# Reshaping an antibody interface against a BLUF domain protein

The target is a BLUF domain-containing protein from Brevundimonas, and the binder is an antibody Fv. All structures and binding effects described here come from computation, with nothing measured.

Target sequence: MSGELERLIYASQATRDYPSLEAIAGIVEVSDRNNRQNGVTGALVLADGVFLQVLEGAAPDIELTLSRLLRDPRHTDLQVLQRHPVGFRQFEGWGLVGAALEPTRQSVMDELIGFAQADPDYVVDRVRTLVADQASREAGGRSNDSI

Starting heavy and light variable domains: VH: EVQLVQSGAEVKKPGASVKVSCKASGYTLKDYLMYWVRQAPGQGLEWIGEIQPYDGYTNFNEKFKSRATLTVDTSTSTAYLELSSLRSEDTAVYYCARAIFEYYWGQGTLVTVSS VL: DIQMTQSPSSLSASVGDRVTITCKASQNISRRLAWFQQKPGKAPKGLIRSASKLLSGVPSRFSGSGSGTDFTLTISSLQPEDFATYYCQQYYDRPLTFGQGTKVEIK

Predicted complex (target, then binder):
Amino acid sequence: MSGELERLIYASQATRDYPSLEAIAGIVEVSDRNNRQNGVTGALVLADGVFLQVLEGAAPDIELTLSRLLRDPRHTDLQVLQRHPVGFRQFEGWGLVGAALEPTRQSVMDELIGFAQADPDYVVDRVRTLVADQASREAGGRSNDSI
Amino acid sequence: EVQLVQSGAEVKKPGASVKVSCKASGYTLKDYLMYWVRQAPGQGLEWIGEIQPYDGYTNFNEKFKSRATLTVDTSTSTAYLELSSLRSEDTAVYYCARAIFEYYWGQGTLVTVSS
Amino acid sequence: DIQMTQSPSSLSASVGDRVTITCKASQNISRRLAWFQQKPGKAPKGLIRSASKLLSGVPSRFSGSGSGTDFTLTISSLQPEDFATYYCQQYYDRPLTFGQGTKVEIK
């Protein structure tokens, strides 16, 4: 049993239209729960029908998660852009945290995909910023906290 | 740089089989979906099917499903299309192509089926 | 199966002309449409994905638009090297399907 962490970056095409983070909230919630149970942490970015995920975990846990993702009918054309050992988690505390890009920022997704092999650390830093920005918009835009 | 290099032209008789190879370089074959497409002389493009090399899962156009086999050999970074029970209408250029986010095409393999 | 219908089947135009090619899907495919250019004897070359996103190395005179069922490829100022056949392709559902092609002739 390896204790070494791996990071997986993949992209895929959604099989349905998801115009916002709320549209995929159920997917994110279930994935967050399943990933926590399986020792996986990560983030999801959605833009213009494209998913990009960064996942972190031990190699066997990543492999199991990837095998389920390859058969998930909610997307197709899954491509592994990067898979490498890493020294620490960058999404600790979330099995999956998500961001949805507004139409005017869809070129950010092209940037993430384009750099995933050449500079994966840049991609991860960018994704961390995107999910942090999403969390700030949701917190600032909600009039009531939920229980 | 990403390249897909296909095997050379083939001449076959009706009823025979052909196996076209597609060697990938500049990326890890296992990580990307691969399409197979053909083009009969003077005609448009027709999708044959696809393979997910990570686990070998395939989808086919129903037209080819009973006669086409897609495989990969990750140790040689090579994908294969095998088409059996060839007919004259299978005369076409056969292409491999790497999937949707960026498009890379092999140079094509002419398969001629004649008696 | 999703049918893709291109129009026109062929066209002739002069260098510098604006050229528009249309592609109609038999059902809603969202924005999951690509455009390809093919010159005689050559493999297809990707131009556009996601209906409007220019692929790397494609000149800015090419543009795409549309969503749902109706899509267009526009060449804003036709150049001699743009003589080719153009194909649309949907990747919304399997089987993947192509339009029948539009041949663009210079002059």
């Amino acid at each position: 049993m390896s204790g070494e962490l791996e990071r997986l970056i993949y992209a895929s095409q959604a099989t349905r239209d998801y115009p916002s983070l709320e549209a995929i909230a159920g997917i994110v919630e279930v994935s967050d729960r399943n990933n926590r149970q399986n020792g996986v942490t990560g983030a999801l970015v959605l833009a213009d029908g494209v998913f990009l995920q960064v996942l972190e975990g031990a190699a066997p846990d990543i492999e199991l998660t990837l095998s389920r993702l390859l058969r998930d009918p909610r997307h197709t054309d899954l491509q592994v852009l990067q898979r490498h050992p890493v020294g620490f988690r960058q999404f600790e505390g979330w099995g999956l945290v998500g961001a949805a890009l507004e139409p005017t920022r869809q070129s950010v997704m092209d940037e993430l995909i384009g750099f995933a092999q050449a500079d994966p650390d840049y991609v991860v830093d960018r994704v961390r910023t995107l999910v942090a920005d999403q969390a700030s918009r949701e917190a600032g835009g909600r009039s009531n906290d939920s229980i | 740089e990403v390249q897909l290099v296909q095997s050379g032209a083939e001449v076959k008789k009706p009823g025979a089989s052909v196996k076209v190879s597609c060697k990938a370089s500049g990326y890890t074959l296992k990580d990307y979906l691969m399409y197979w497409v053909r083009q009969a002389p003077g005609q448009g493009l027709e999708w044959i099917g696809e393979i997910q090399p990570y686990d070998g899962y395939t989808n086919f156009n129903e037209k080819f499903k009973s006669r086409a086999t897609l495989t990969v050999d990750t140790s040689t970074s090579t994908a294969y299309l095998e088409l059996s029970s060839l007919r004259s209408e299978d005369t076409a250029v056969y292409y491999c192509a790497r999937a949707i986010f960026e498009y890379y095409w092999g140079q094509g393999t002419l398969v001629t089926v004649s008696s | 199966d999703i049918q893709m219908t291109q129009s026109p089947s062929s066209l002739s135009a002069s260098v510098g002309d604006r050229v528009t090619i249309t592609c109609k899907a038999s059902q809603n495919i969202s924005r999951r449409l690509a455009w390809f250019q093919q010159k005689p004897g050559k493999a297809p070359k990707g131009l556009i994905r996601s209906a409007s996103k220019l692929l790397s190395g494609v000149p800015s005179r090419f543009s795409g638009s549309g969503s749902g069922t109706d899509f267009t490829l526009t060449i804003s100022s036709l150049q001699p090297e743009d003589f080719a056949t153009y194909y649309c392709q949907q990747y919304y559902d399997r089987p993947l399907t192509f339009g029948q092609g539009t041949k663009v002739e210079i002059k």

Numbering runs sequentially along each chain, not by an antibody scheme. Binder residues are labelled heavy or light, and all other numbered residues belong to the target.

In the starting design, heavy Phe101 lies across the target's strands at Ala11, Ser12, Gln13, Val50 and Gln79, reaching Ile113 on a helix. Heavy Tyr54 rests on another helix, at Glu63, Leu66 and Leu70. Basic light-chain residues pair with Asp48, Asp77 and Asp110. Each step makes substitutions in the working design, the best so far, and is judged against it.

## Step 1: light arginine 32 to lysine, light tyrosine 92 to phenylalanine

Light Arg32 hydrogen-bonds to the backbone of Ala14, while light Tyr92 only grazes Thr15. If the binder takes on both substitutions, its engagement with the target will likely be impaired, so neither is kept. The variant has no reliable modelled pose. Lysine may be a poor substitute for arginine's broad hydrogen-bonding group, but the two changes cannot be separated.

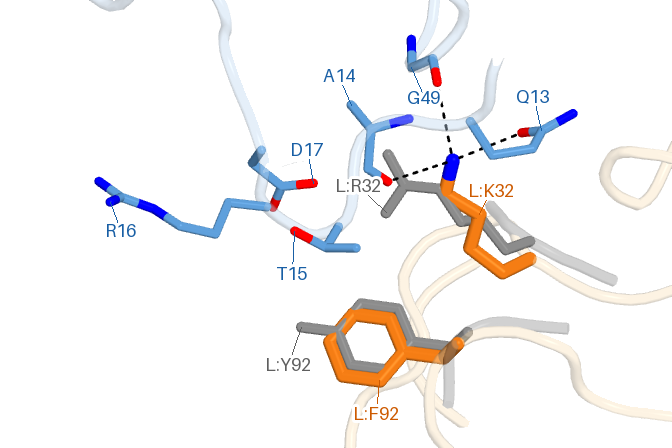
Light arginine 32 to lysine and light tyrosine 92 to phenylalanine near target Ala14 and Thr15, with old side chains gray, new ones orange and target residues blue. Here and below, any dashes link polar atoms that lie close in one sampled model; the discussion ignores those that don't recur across predictions.

## Step 2: heavy tyrosine 54 to glutamine

Heavy Tyr54 hydrogen-bonds to Glu63 and Arg83 and rests against Glu63, Leu66 and Leu70. Upon this substitution, the complex is predicted to form less readily, and tyrosine stays. No dependable pose emerges. Glutamine can hydrogen-bond, but probably cannot cover the helix's leucines as a ring does.

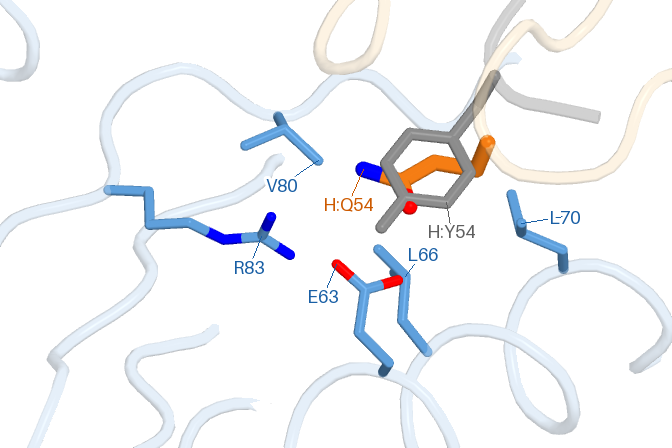
Heavy tyrosine 54 to glutamine, beside target Glu63, Leu66, Leu70 and Arg83.

## Step 3: light lysine 53 to threonine

Light Lys53 forms a salt bridge with Asp110. The threonine variant is expected to bind the target worse and is set aside. Its placement is uncertain, though a short, neutral side chain would presumably forfeit the attraction to this acidic patch.

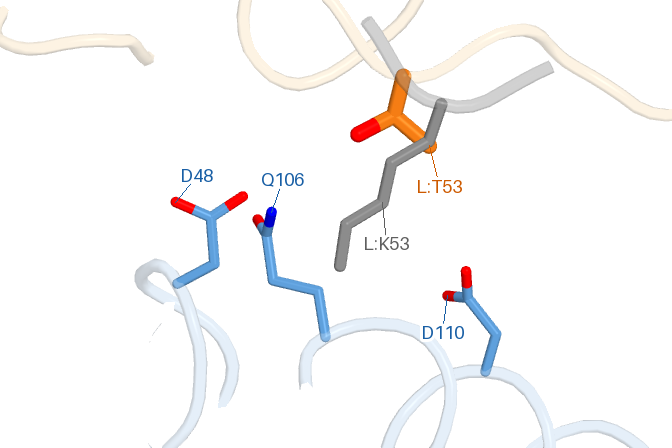
Light lysine 53 to threonine, with target Asp48, Gln106 and Asp110.

## Step 4: light serine 50 to glutamate

Light Ser50 makes only glancing contact with Asp48. The glutamate variant is a better predicted binder than the working design and replaces it. Light Glu50 hydrogen-bonds to Gln13, although the salt bridge from light Arg31 to Asp48 is lost. The longer side chain's reach to the glutamine amide may outweigh that loss.

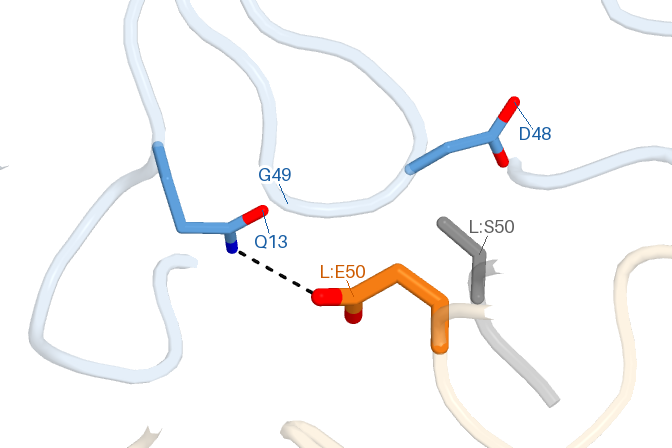
Light serine 50 to glutamate, near target Gln13, Asp48 and Gly49.

## Step 5: heavy aspartate 31 to tryptophan, heavy tyrosine 32 to aspartate

Heavy Asp31 touches Val80 and shares a backbone hydrogen bond with it, while heavy Tyr32 leans on Gln79. With these substitutions, the binder's predicted hold tightens, and both are carried forward.

The pose shifts. Heavy Trp31 spreads over Glu63, Leu66, Ser67, Leu70 and Val80, and heavy Asp32 keeps the Gln79 contact while hydrogen-bonding to the Val80 backbone. Heavy Lys30 gains a salt bridge with Glu63, as heavy Tyr54 leaves Glu63 and Leu66 for Ser67. Burying the greasy surface between helix and strand under a large ring is a plausible benefit, but the credit belongs to the pair.

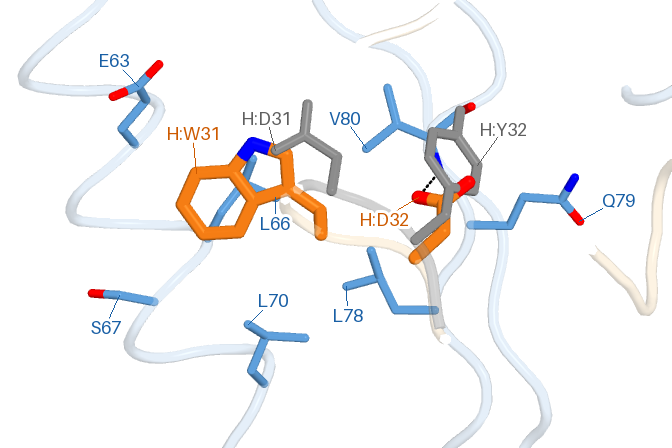
Heavy aspartate 31 to tryptophan and heavy tyrosine 32 to aspartate near target Leu66, Leu70, Gln79 and Val80, with the old binder laid onto the new pose.

## Step 6: heavy tyrosine 54 to aspartate

Heavy Tyr54 now lies against Ser67 and Leu70. If the binder takes on aspartate here, its engagement will likely be severely impaired, so the working design stands. Heavy Asp54 and heavy Asp55 both gain salt bridges with Arg71, but the ring's packing disappears, as does the bridge from heavy Lys30 to Glu63. Exposed charge pairs seem poor compensation for covering the helix.

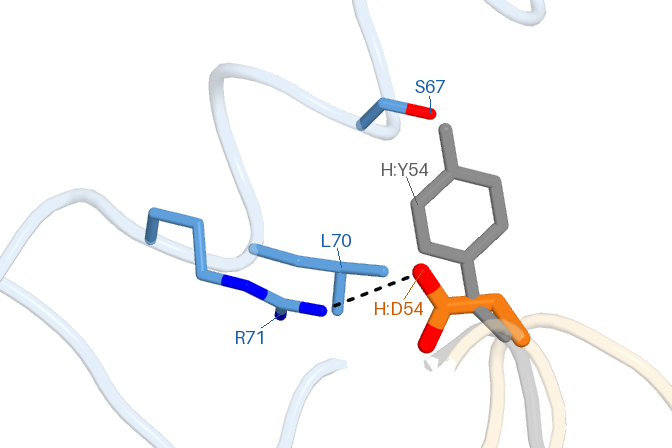
Heavy tyrosine 54 to aspartate, with target Ser67, Leu70 and Arg71.

## Step 7: heavy isoleucine 100 to valine, heavy phenylalanine 101 to tyrosine

Heavy Ile100 presses on Asp77, heavy Phe101 occupies its site between the strands and Ile113, and both backbones hydrogen-bond to Gln79. Upon these substitutions, the modelled complex forms less readily, and both are dropped.

Heavy Tyr101 retains the ring's packing and hydrogen-bonds to the backbones of Gln13 and Asp77. However, heavy Val100 only skims Gln13 and Gln79, and both positions lose their backbone bonds to Gln79. The smaller valine, the added hydroxyl or both may unsettle the loop.

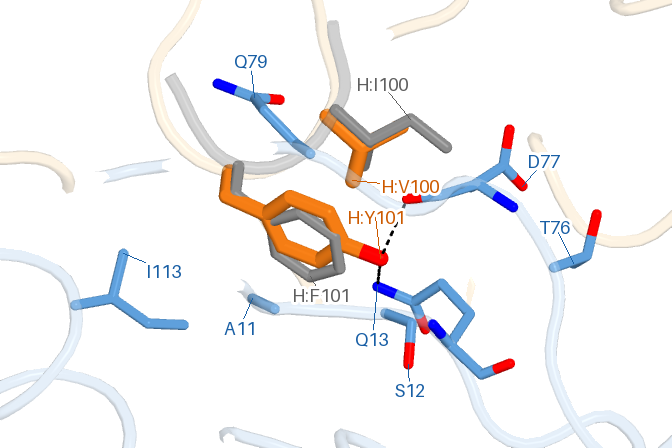
Heavy isoleucine 100 to valine and heavy phenylalanine 101 to tyrosine, among target Gln13, Asp77, Gln79 and Ile113.

## Step 8: heavy phenylalanine 101 to histidine, light lysine 53 to histidine

Heavy Phe101 sits among Ala11, Val50, Ile113 and their neighbours. Light Lys53 now touches Asp48 and Asp110, forming a salt bridge with the former. This variant is expected to bind much worse and is discarded. No trustworthy pose is found. Histidine is more polar than phenylalanine and, unlike lysine, mostly uncharged, so either substitution could be costly.

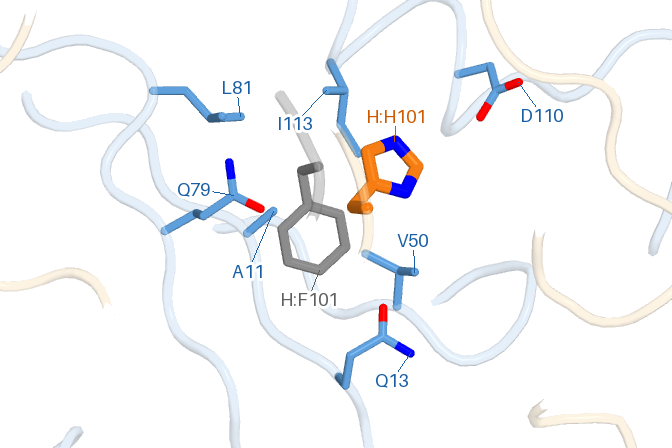
Heavy phenylalanine 101 to histidine, with target Ala11, Val50, Gln79 and Ile113.

## Step 9: heavy aspartate 32 to arginine, light arginine 32 to asparagine

Heavy Asp32 contacts Gln79 and bonds to the Val80 backbone. Light Arg32 lies along Gln13 and bonds to the Ala14 backbone. The variant is a far worse predicted binder than the working design, which stays. With no reliable pose, the cause is open: arginine may fit badly at the strand edge, or asparagine may fall short of Ala14.

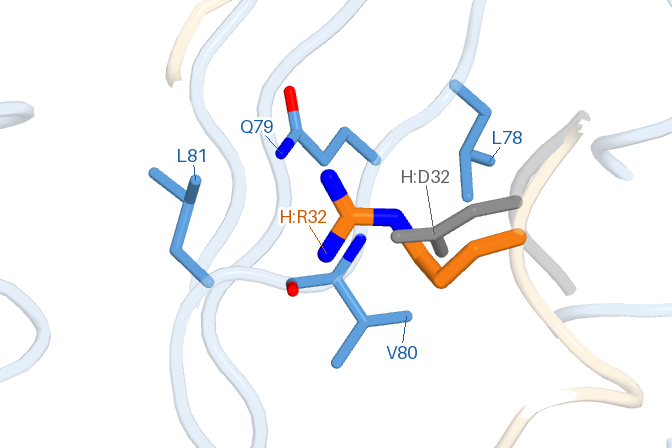
Heavy aspartate 32 to arginine near target Gln79 and Val80, with the variant laid onto the earlier design's pose.

## Step 10: heavy tyrosine 54 to arginine, light glutamate 50 to tyrosine

Heavy Tyr54 covers Ser67 and Leu70, and light Glu50 hydrogen-bonds to Gln13. With these substitutions, the computed hold loosens, and neither is retained. Heavy Arg54 still touches Leu70 and hydrogen-bonds to Ser67. Light Tyr50 settles against Asp48 and Gly49, giving up the Gln13 bond, and heavy Glu102 loses a backbone bond to Gln79. Those lost bonds or the missing ring on the helix could explain the decline.

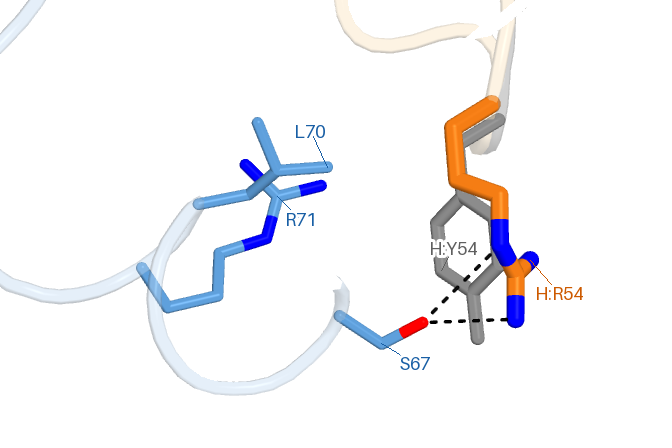
Heavy tyrosine 54 to arginine, beside target Ser67, Leu70 and Arg71.

## Step 11: light tyrosine 91 to histidine

Light Tyr91 rests against Gln13. If the binder takes on histidine here, its engagement will likely be enhanced, and this becomes the working design. Light His91 hydrogen-bonds to Gln13, and heavy Ile100 now packs against that residue too. The smaller, polar ring appears to satisfy the amide while leaving room for the heavy loop.

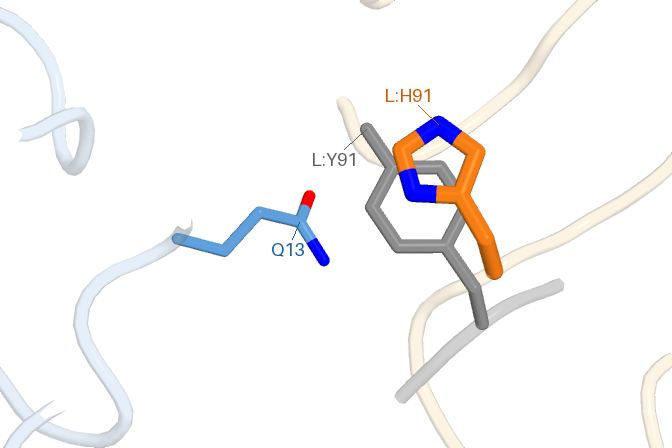
Light tyrosine 91 to histidine, next to target Gln13.

## Step 12: heavy phenylalanine 101 to aspartate, heavy tyrosine 104 to histidine

Heavy Phe101 fills its site beside Val50 and Ile113, whereas heavy Tyr104 just brushes Gln117. Upon these substitutions, the complex is predicted to form far less readily, so both are abandoned. The variant cannot be placed with confidence. A charge in the ring's largely nonpolar site is the likelier cause, though it is not tested alone.

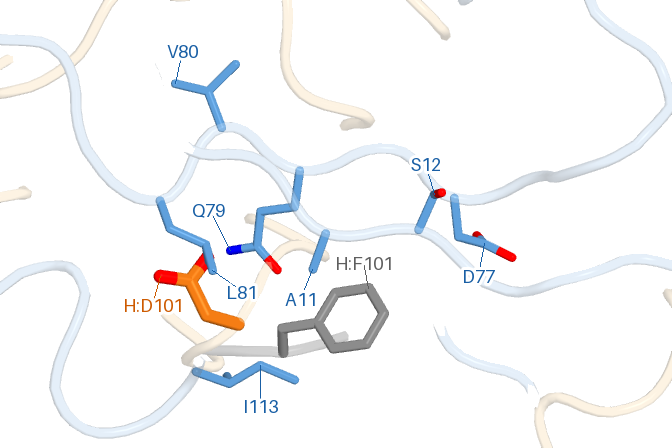
Heavy phenylalanine 101 to aspartate near target Ala11, Gln79 and Ile113, with the variant laid onto the earlier design's pose.

## Step 13: heavy isoleucine 100 to lysine, heavy phenylalanine 101 to glycine

Heavy Ile100 contacts Gln13 and Asp77, next to heavy Phe101 on the strands, and both backbones bond to Gln79. The variant is expected to bind much worse and is not kept. It yields no credible pose. Lysine could in principle pair with Asp77, but glycine would leave the ring's site empty and probably make the loop floppier.

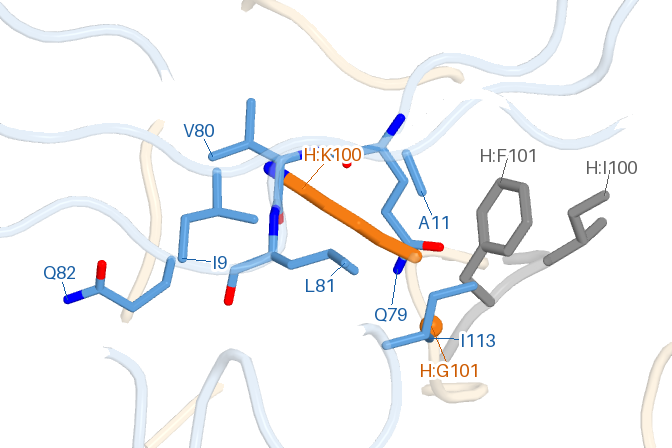
Heavy isoleucine 100 to lysine and heavy phenylalanine 101 to glycine near target Ala11, Gln79 and Ile113, with the variant laid onto the earlier design's pose.

## Step 14: heavy leucine 33 to lysine, heavy glutamate 102 to tyrosine

Heavy Leu33 lies against Asp77, and heavy Glu102 bonds to Gln79 through its backbone. The variant is a better predicted binder than the working design, and both substitutions go forward.

Heavy Lys33 forms a salt bridge with Asp77. Heavy Tyr102 keeps the Gln79 bond, packs against Ile113 and Gln117, and hydrogen-bonds to their backbones. Giving the aspartate a positive partner and laying a ring on the helix may both help, in unknown proportions.

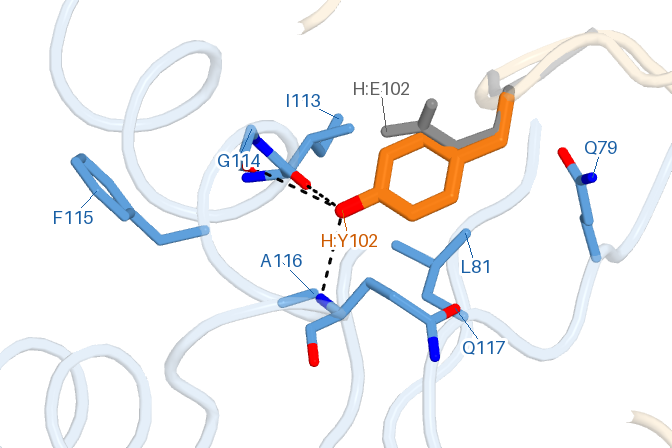
Heavy glutamate 102 to tyrosine, with target Gln79, Ile113 and Gln117.

## Step 15: heavy isoleucine 100 to glycine

Heavy Ile100 touches Gln13 and Asp77 and bonds through its backbone to Gln79. With glycine, the predicted hold loosens greatly, so isoleucine stays. Heavy Gly100 scarcely meets Gln79. Light Lys53 gains a salt bridge with Asp48, but light Arg32 loses contact with Gln13 and Gly49, and light Arg49 leaves Ile113. The isoleucine's bulk seems to brace the surrounding interface.

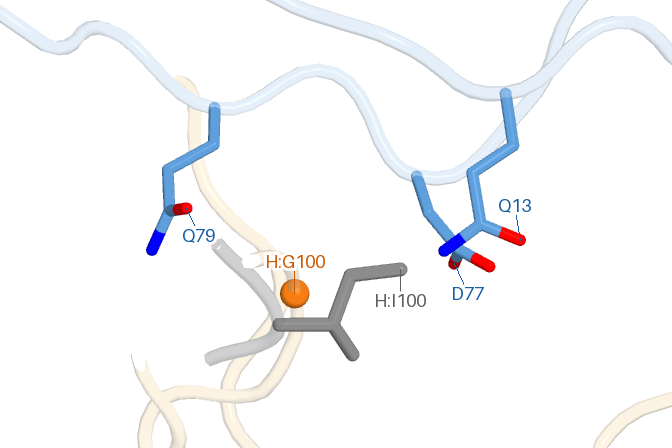
Heavy isoleucine 100 to glycine, with target Gln13, Asp77 and Gln79.

## Step 16: heavy isoleucine 100 to serine

Heavy Ile100 starts from the same contacts with Gln13, Asp77 and Gln79. If the binder takes on serine, its engagement will likely be badly impaired, and the working design is unchanged. Heavy Ser100 only grazes Gln13 and Gln79, and heavy residues 100 to 102 all lose their backbone bonds to Gln79. New contacts from heavy Phe101 to Gln13 and light Lys53 to Asp48 do not compensate. Like glycine, serine is probably too small to seat the loop.

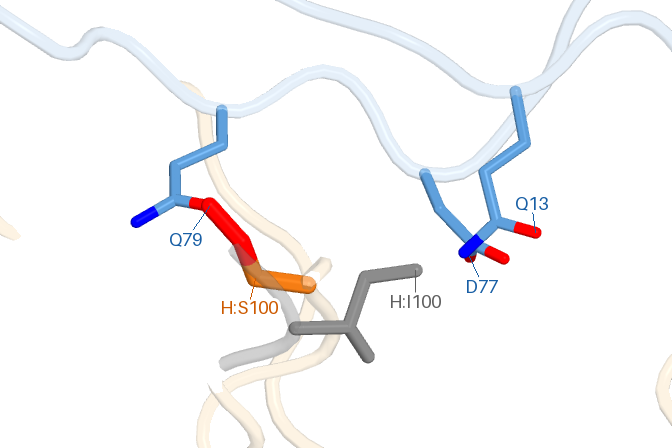
Heavy isoleucine 100 to serine, with target Gln13, Asp77 and Gln79.

## Step 17: heavy phenylalanine 101 to leucine

Heavy Phe101 contacts Ala11, Ser12, Val50, Gln79 and Ile113. Upon this substitution, the modelled complex forms far less readily, and phenylalanine stays. Heavy Leu101 still touches the strands but misses Ile113, and the backbone bonds from heavy residues 100 to 102 to Gln79 vanish. Light Arg32 finds Arg16 and Asp17, without making up the loss. Hydrophobicity alone appears insufficient, and the ring's size and shape probably matter.

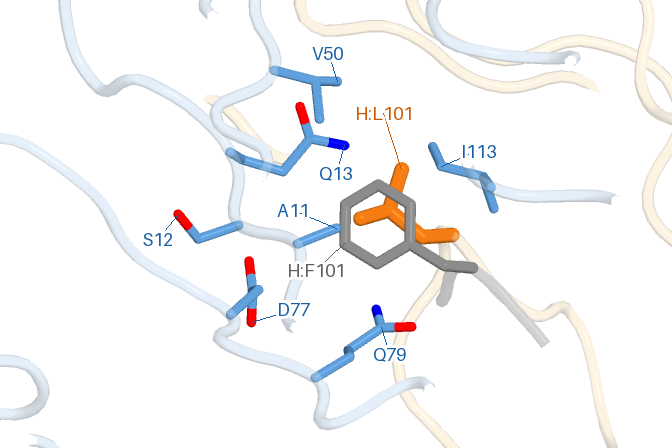
Heavy phenylalanine 101 to leucine, among target Ala11, Val50, Gln79 and Ile113.

## The final design

The best design is the one from step 14, predicted to bind far better than the start, with a confidently modelled interface. It carries heavy Trp31, Asp32, Lys33 and Tyr102, with light Glu50 and His91.

Final sequences: VH: EVQLVQSGAEVKKPGASVKVSCKASGYTLKWDKMYWVRQAPGQGLEWIGEIQPYDGYTNFNEKFKSRATLTVDTSTSTAYLELSSLRSEDTAVYYCARAIFYYYWGQGTLVTVSS VL: DIQMTQSPSSLSASVGDRVTITCKASQNISRRLAWFQQKPGKAPKGLIREASKLLSGVPSRFSGSGSGTDFTLTISSLQPEDFATYYCQQHYDRPLTFGQGTKVEIK

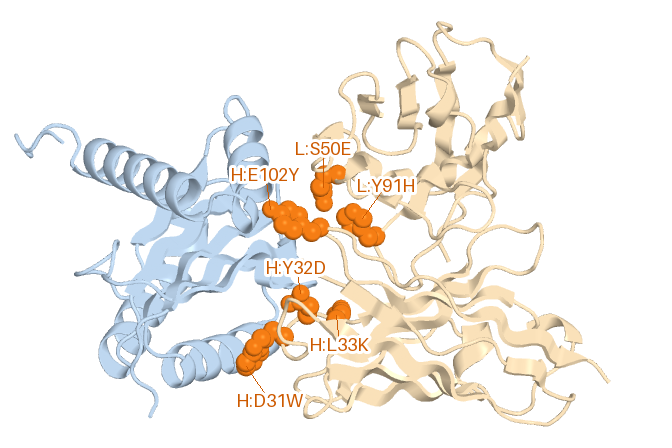
The whole final complex, with the target pale blue, the binder pale orange and side chains that differ from the start as orange spheres.

## What this target wants

The predictions favor a heavy loop seated against Gln79 by backbone hydrogen bonds, with bulky, nonpolar isoleucine at heavy 100 and phenylalanine at heavy 101 spanning the strands and Ile113. They also favor aromatic rings on the helices: heavy Trp31 and Tyr54 around Leu70, and heavy Tyr102 against Ile113 and Gln117. Heavy Asp32 secures the Val80 backbone. The gains at heavy 31, 32, 33 and 102 come from paired substitutions, so their individual worth is unresolved.

Gln13 suits hydrogen-bonding partners such as light His91 and Arg32. Light Glu50 helps when introduced, although its bond to Gln13 is absent from the final model. The target's acidic residues pair with positive charges: Glu63 with heavy Lys30, Asp77 with heavy Lys33 and light Arg94, Asp48 with light Arg31, and Asp110 with light Arg49 and Lys53.

The predictions disfavor shrinking heavy Ile100, replacing heavy Phe101, exchanging heavy Tyr54 for a nonaromatic polar residue, and removing the charge of light Lys53. Light Arg32 is also best retained, on the weaker evidence of paired changes. Here, a new salt bridge or hydrogen bond is not expected to repay the loss of central packing.